# Editing a nanobody against Bacillus subtilis AdhR

The target was the HTH merR-type domain of the transcriptional regulator AdhR from Bacillus subtilis.

Target sequence: MNIAQVAKQFGLTAATLRYYERVGLIPPVKRKDSGIRDYDEEDIKWIEFIKCMRNAGLSIEALIEYTTL

Starting nanobody, numbered sequentially along the chain: EVQLVESGGGVVQPGRSLRLSCAASGFTIHEYLMHWVRQAPGKGLEWIGNINLRGRPSYNPSLKSLVTISRDDSTNTLYLQMNSLRAEDTAIYYCAREAPFYDSPSDGLDSLDSWGKGTLVTVSS

This is the structural model for those sequences.
């Protein structure tokens, strides 16, 4: 899946997905030769996890700390 | 001012290894998603891989067994190790920083806001 498809599926912005990748909330997403993101099943599981935790009230700061250990 | 300076390029024989460095100034590299990209003569830009704040790399599947990306936070330096070099690896190699806020829905290399000038690697017998 590309970034636009993932953003639509989760009701997130592309900017939010880029932020998640940058700060390490999700692993860096593999890209094709052109640099276009290719989200796989593992990436989707991570995004779902982060979204669920945010809905449960966890801050971005707390989630970054959890995932950077 | 944000600056990225690649080094370590040159002429190498096929089958040899080469390590490229990218010295960063004006920002702390471990706070950003950092990338390596290359451009072979007559070709478009090719994404090599990146490394996140946790030190976890991701690679272009076509290059995965040939390259290793690492980072030294104490020297603010990004590295690209290349092994078993081939003639088709001849290219200008760039390091680049992912923009922290990129508000376009477009994808690809557009989100890389700061690039080095590149270092030339020539693989020739």

However plausible they look, the structures and binding effects described here were computed, not measured.

## Asn50Met + Arg54Ser + Ser58Val

The first mutant, Asn50Met + Arg54Ser + Ser58Val, was predicted to be neutral. The starting nanobody had no reliable placement on the target, and making CDR2 greasier and less positive did not give it one.

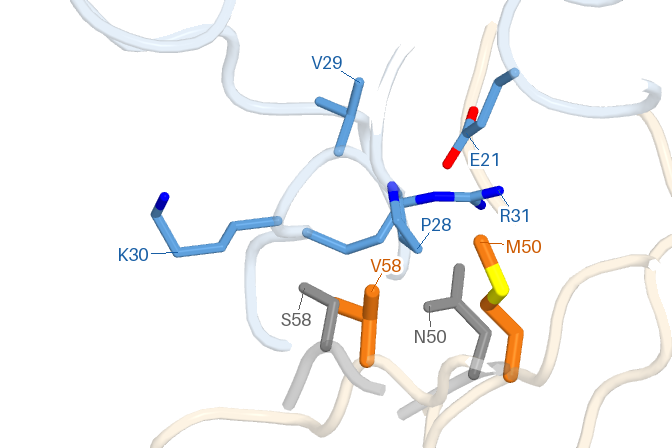
Ser58Val and Asn50Met near target Glu21 and Pro28 to Arg31, with old side chains gray, new ones orange and target residues blue. The close-ups each come from a single predicted structure, whose polar contacts are dashed; some don't hold up in repeat predictions, and the text doesn't count them.

## Leu53Trp + Phe101Tyr

Leu53Trp + Phe101Tyr left the modelled interaction about the same. With a large indole in CDR2 and an added hydroxyl in CDR3, the docking remained uncertain.

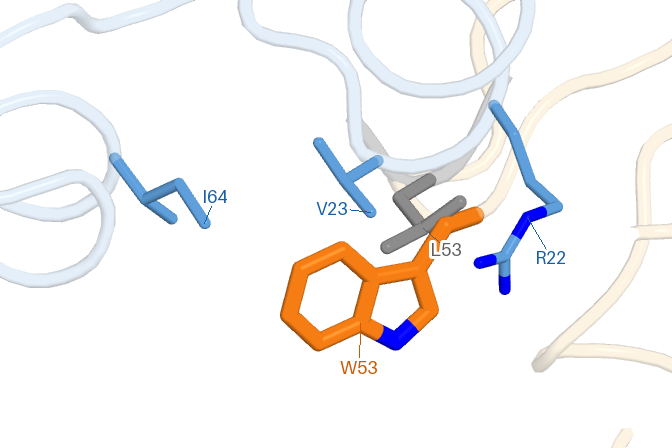
Leu53Trp with target Arg22, Val23 and Ile64.

## Leu53Gly + Arg56Ile + Pro105Trp

Predicted binding hardly moved with Leu53Gly + Arg56Ile + Pro105Trp. CDR2 lost a side chain and a charge while CDR3 gained bulk, but no dependable contacts emerged.

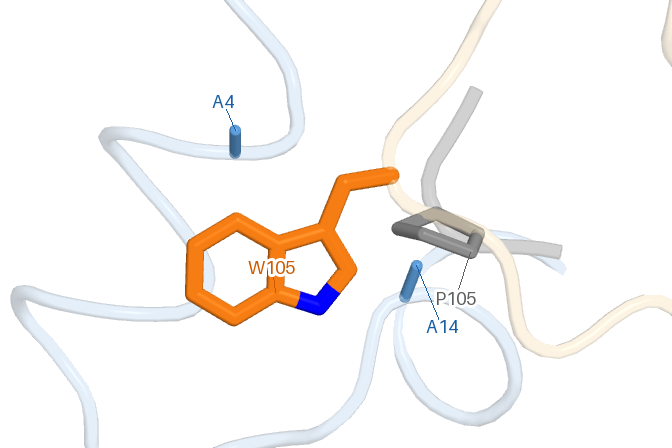
Pro105Trp with target Ala4 and Ala14.

## Leu53Val + Pro100Ala + Pro105Glu

Leu53Val + Pro100Ala + Pro105Glu was also predicted to be neutral. Trimming CDR2 and replacing both CDR3 prolines left the orientation unresolved, so the starting sequence remained the best design so far.

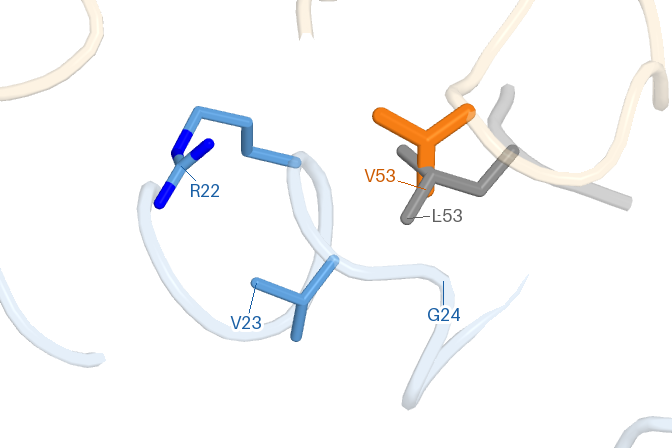
Leu53Val with target Arg22, Val23 and Gly24.

## Leu33Tyr + Leu53Trp

With Leu33Tyr + Leu53Trp, the modelled interaction got stronger, and both edits were carried forward. A defined pose appeared: Trp53 in CDR2 lay against target Glu21 and Arg22, while Tyr33 in CDR1 grazed target Glu21, Pro28, Arg31 and Arg37.

An indole offers a broad face to the long side chains of glutamate and arginine. Yet Trp53 had not helped alongside Phe101Tyr, so Tyr33 probably mattered despite its light contacts, alone or together with the tryptophan.

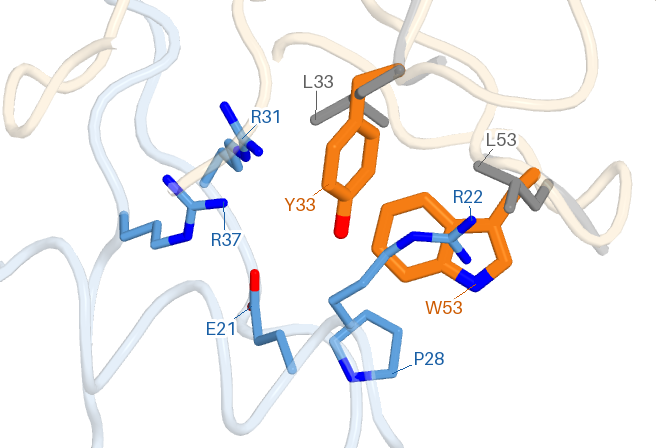
Leu33Tyr and Leu53Trp among target Glu21, Arg22, Pro28, Arg31 and Arg37, with the old binder laid onto the new pose.

## His30Ser + Phe101Tyr + Pro105Glu

The His30Ser + Phe101Tyr + Pro105Glu mutant was predicted to bind more tightly and became the best design so far. Position 30 in CDR1 had no steady contact before or after, and Tyr101 in CDR3 rested on target Arg18, Tyr19 and Arg22 as the phenylalanine had.

The clearest change was at binder position 105. Proline had only brushed target Ala14 and Arg18, whereas glutamate sat against Ala14 and Ala15 and hydrogen-bonded to their backbone. These alanines begin a helix, where exposed amides generally welcome a carboxylate. That is a likely source of the gain, although the edits were not separated.

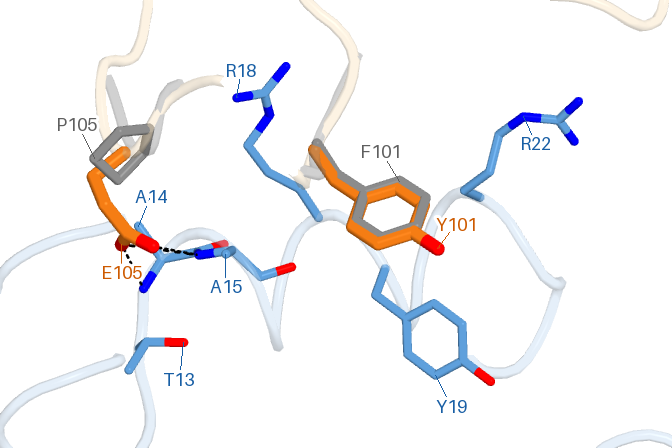
Phe101Tyr and Pro105Glu with target Thr13 to Ala15, Arg18, Tyr19 and Arg22.

## Tyr33Asn + Glu98Asp + Ser104Trp

Tyr33Asn + Glu98Asp + Ser104Trp was predicted to be strongly deleterious. In the best design so far, Tyr33 hydrogen-bonded to target Glu21. In its CDR3, Glu98 formed salt bridges with target Arg18, Arg31 and Arg37, and the Ser104 backbone hydrogen-bonded to Arg18. The mutant had no trustworthy pose. Asparagine and aspartate may have been too short to reach, or tryptophan too bulky for the loop.

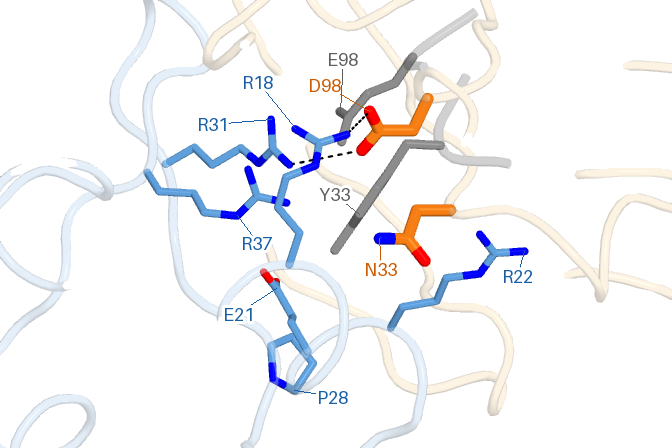
Glu98Asp and Tyr33Asn with target residues including Arg18, Glu21, Arg31 and Arg37.

## Trp53Gln + Ser104Gln + Glu105His

The modelled interaction became much weaker with Trp53Gln + Ser104Gln + Glu105His, and the docking turned uncertain. The edits removed both the ring against target Glu21 and Arg22 and the carboxylate at the helix start. Either loss could explain the result, as could the longer side chain at binder position 104.

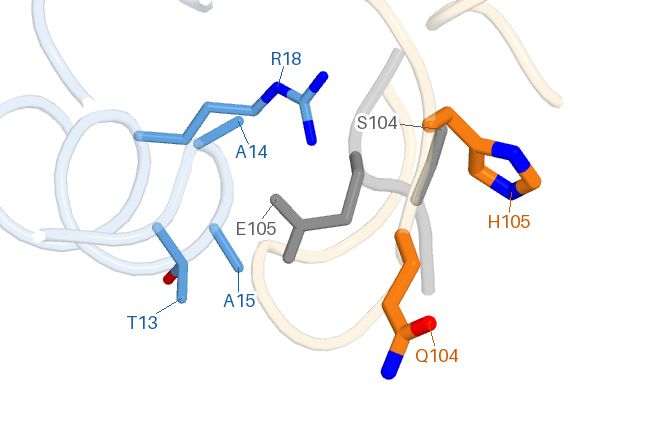
Glu105His and Ser104Gln with target Thr13, Ala14, Ala15 and Arg18.

## His35Tyr + Glu98Tyr + Pro100Asp

His35Tyr + Glu98Tyr + Pro100Asp gave a mutant predicted to bind far more weakly, with no settled orientation. His35 in CDR1 had only skimmed target Arg31, and Pro100 target Arg18. Losing the Glu98 salt bridges is the obvious suspect, and a new acid two residues along did not appear to compensate.

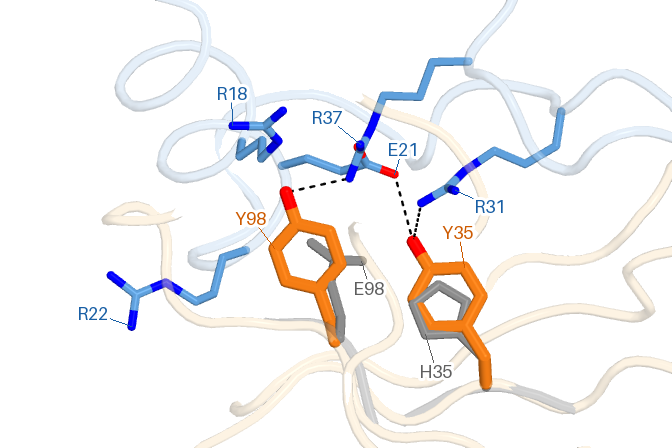
Glu98Tyr and His35Tyr near target Arg18, Arg31 and Arg37, with the old binder superimposed on the new pose.

## Glu31Arg + Pro100Ala

Glu31Arg + Pro100Ala was predicted to be deleterious. Glu31 in CDR1 had made only glancing contact with target Arg22, as had Pro100 with target Arg18, so the contacts do not explain why the pose was lost. Perhaps proline held CDR3 in shape.

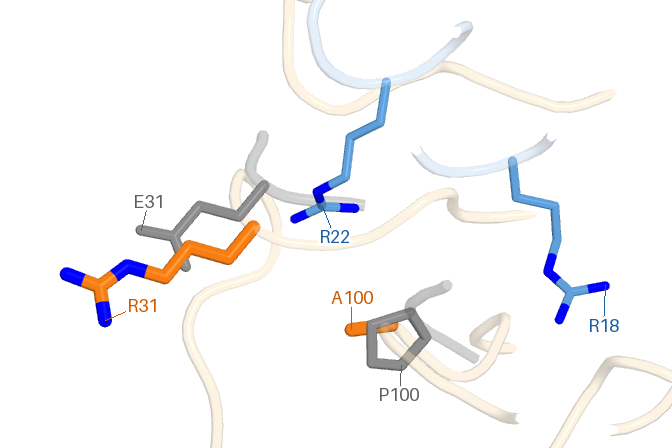
Glu31Arg and Pro100Ala with target Arg18 and Arg22.

## Glu31Arg + Arg56Tyr

Glu31Arg + Arg56Tyr made little difference to predicted binding and was not kept. Binder position 31 still grazed target Arg22 despite the reversed charge. In CDR2, Tyr56 lost the arginine's light touch on target Pro28, and elsewhere Glu105 stopped packing against target Ala14. The tolerance of Glu31Arg here suggests that Pro100Ala was the costlier edit in the previous mutant.

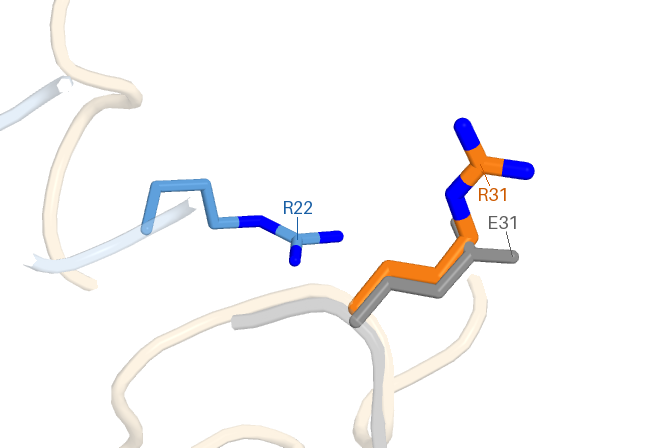
Glu31Arg beside target Arg22.

## Tyr33Leu + Ser104Gln + Ser106Glu

After Tyr33Leu + Ser104Gln + Ser106Glu, the modelled interaction was far weaker, and the nanobody could not be placed reliably. Leucine cannot supply the tyrosine's hydrogen bond to target Glu21, which fits the earlier hint that Tyr33 mattered. Both CDR3 serines had lain by target Arg18, however, so enlarging them may also have hurt.

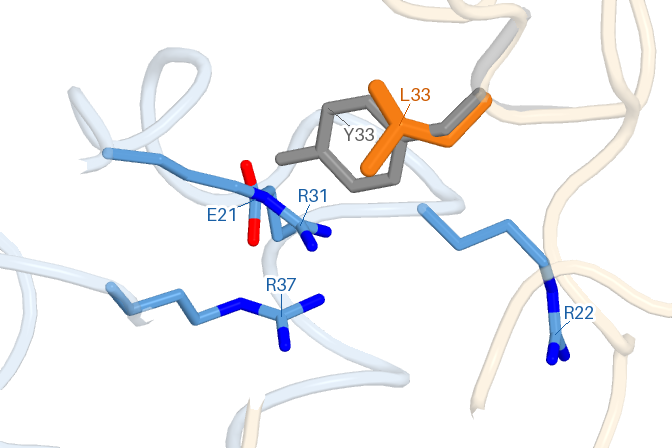
Tyr33Leu near target Glu21, Arg22, Arg31 and Arg37, with the old binder overlaid on the new pose.

## Glu31His + Trp53Val + Glu105Asp

The Glu31His + Trp53Val + Glu105Asp mutant was predicted to bind more weakly. His31 kept a marginal contact with target Arg22, but Val53 only just reached that arginine, against which tryptophan had packed. Asp105 gave up target Ala14 and Ala15 to lie against Ala4, suggesting that the helix start calls for reach as well as charge.

The changes spread. Binder Tyr33 lost its hydrogen bond to target Glu21, and Glu98 its salt bridges with target Arg18 and Arg31. New packing of binder Tyr33, Arg56 and Pro61 against target Arg22, Pro28 and Arg31, respectively, apparently did not make up for this.

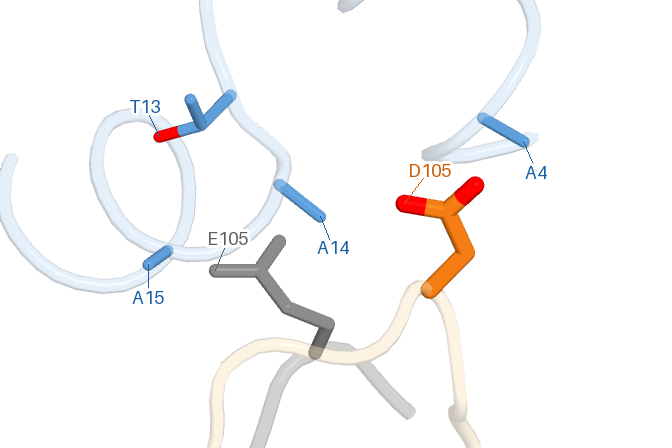
Glu105Asp with target Ala4, Thr13, Ala14 and Ala15.

## Trp53Gln + Tyr101Ala + Ser104Gln

Trp53Gln + Tyr101Ala + Ser104Gln was predicted to be highly deleterious, and no clear pose survived. It stripped away the rings covering target Arg18, Tyr19, Glu21 and Arg22, plausibly leaving too little packing along that helix. Ser104Gln again came with other edits, so its own cost is unknown.

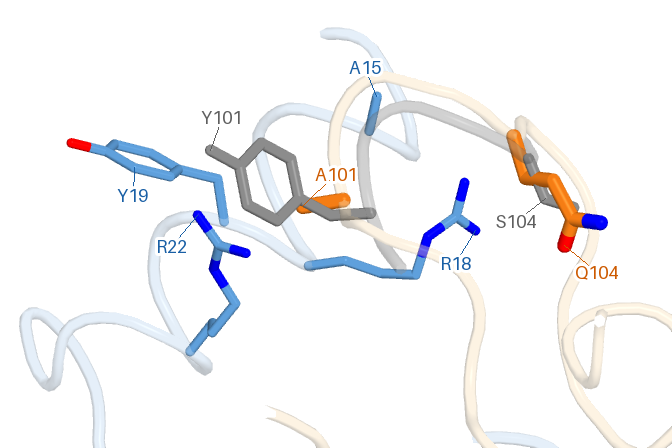
Tyr101Ala and Ser104Gln with target Ala15, Arg18, Tyr19 and Arg22.

## Glu31Arg + Arg56Tyr + Pro57Thr

With Glu31Arg + Arg56Tyr + Pro57Thr, the modelled interaction got much stronger, and all three edits were kept. Tyr56 now packed against target Pro28, which arginine had only brushed, and binder Ser58 gained packing against target Arg31. The binder's own Arg31 came close to target Arg22, a presumably unfavorable pairing of like charges.

Only Pro57Thr distinguished this mutant from the neutral Glu31Arg + Arg56Tyr, so it made the difference in this background. Neither proline nor threonine touched the target steadily. Removing the proline may instead have freed the CDR2 backbone to seat the neighboring residues.

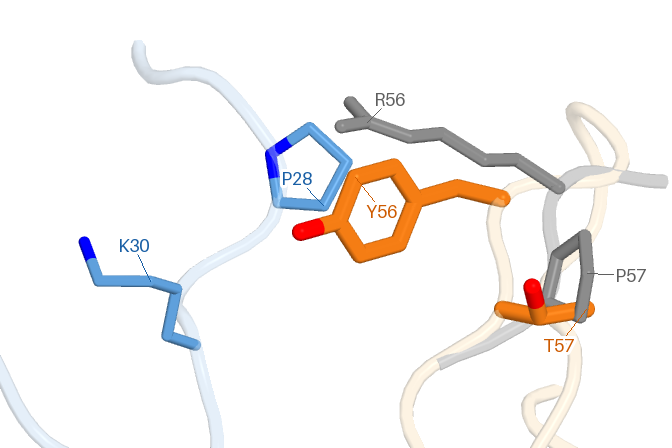
Arg56Tyr and Pro57Thr with target Pro28 and Lys30.

## The resulting design and what AdhR wants

That last mutant was the best overall, carrying His30Ser + Glu31Arg + Leu33Tyr + Leu53Trp + Arg56Tyr + Pro57Thr + Phe101Tyr + Pro105Glu. It was predicted to bind far more tightly than the start, with moderate confidence in its interface.

Final sequence: EVQLVESGGGVVQPGRSLRLSCAASGFTISRYYMHWVRQAPGKGLEWIGNINWRGYTSYNPSLKSLVTISRDDSTNTLYLQMNSLRAEDTAIYYCAREAPYYDSESDGLDSLDSWGKGTLVTVSS

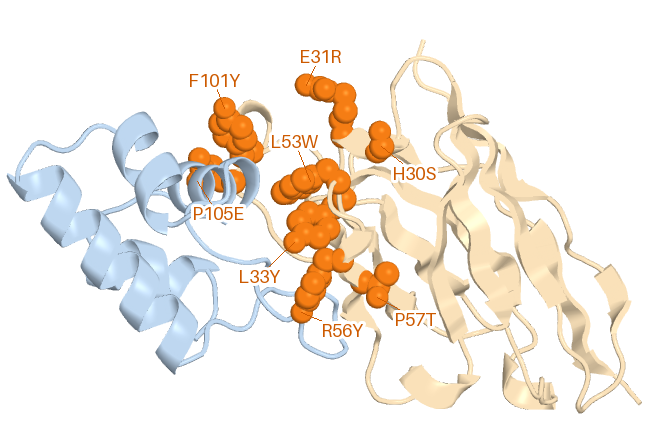
The whole final complex, with the target pale blue, the binder pale orange and side chains that differ from the start as orange spheres.

The predictions favor an acidic CDR3 against this arginine-rich surface. Binder Glu98 bridged to target Arg18, Arg31 and Arg37, Asp107 paired with target Arg37, and Glu105 met the backbone of target Ala14 and Ala15. The backbone of binder Ala99 and Ser104 also held target Arg18.

Around those acids, they favor aromatic side chains on the binder: Tyr33 hydrogen-bonding to target Glu21, Trp53 against Arg22, and Tyr101 across Arg18, Tyr19 and Arg22. Tyr56 suited target Pro28 when followed by threonine rather than proline. Binder framework residues Trp47, Asn60 and Pro61 engaged the target loop around Asp33, though, like Asp107, they were never varied.

The predictions argue against shortening or removing the binder's glutamates at 98 and 105, shrinking its rings at 33, 53 and 101, enlarging Ser104 or replacing Pro100. Each of those warnings rests on combined edits, so the overall pattern is firmer than the verdict on any single position.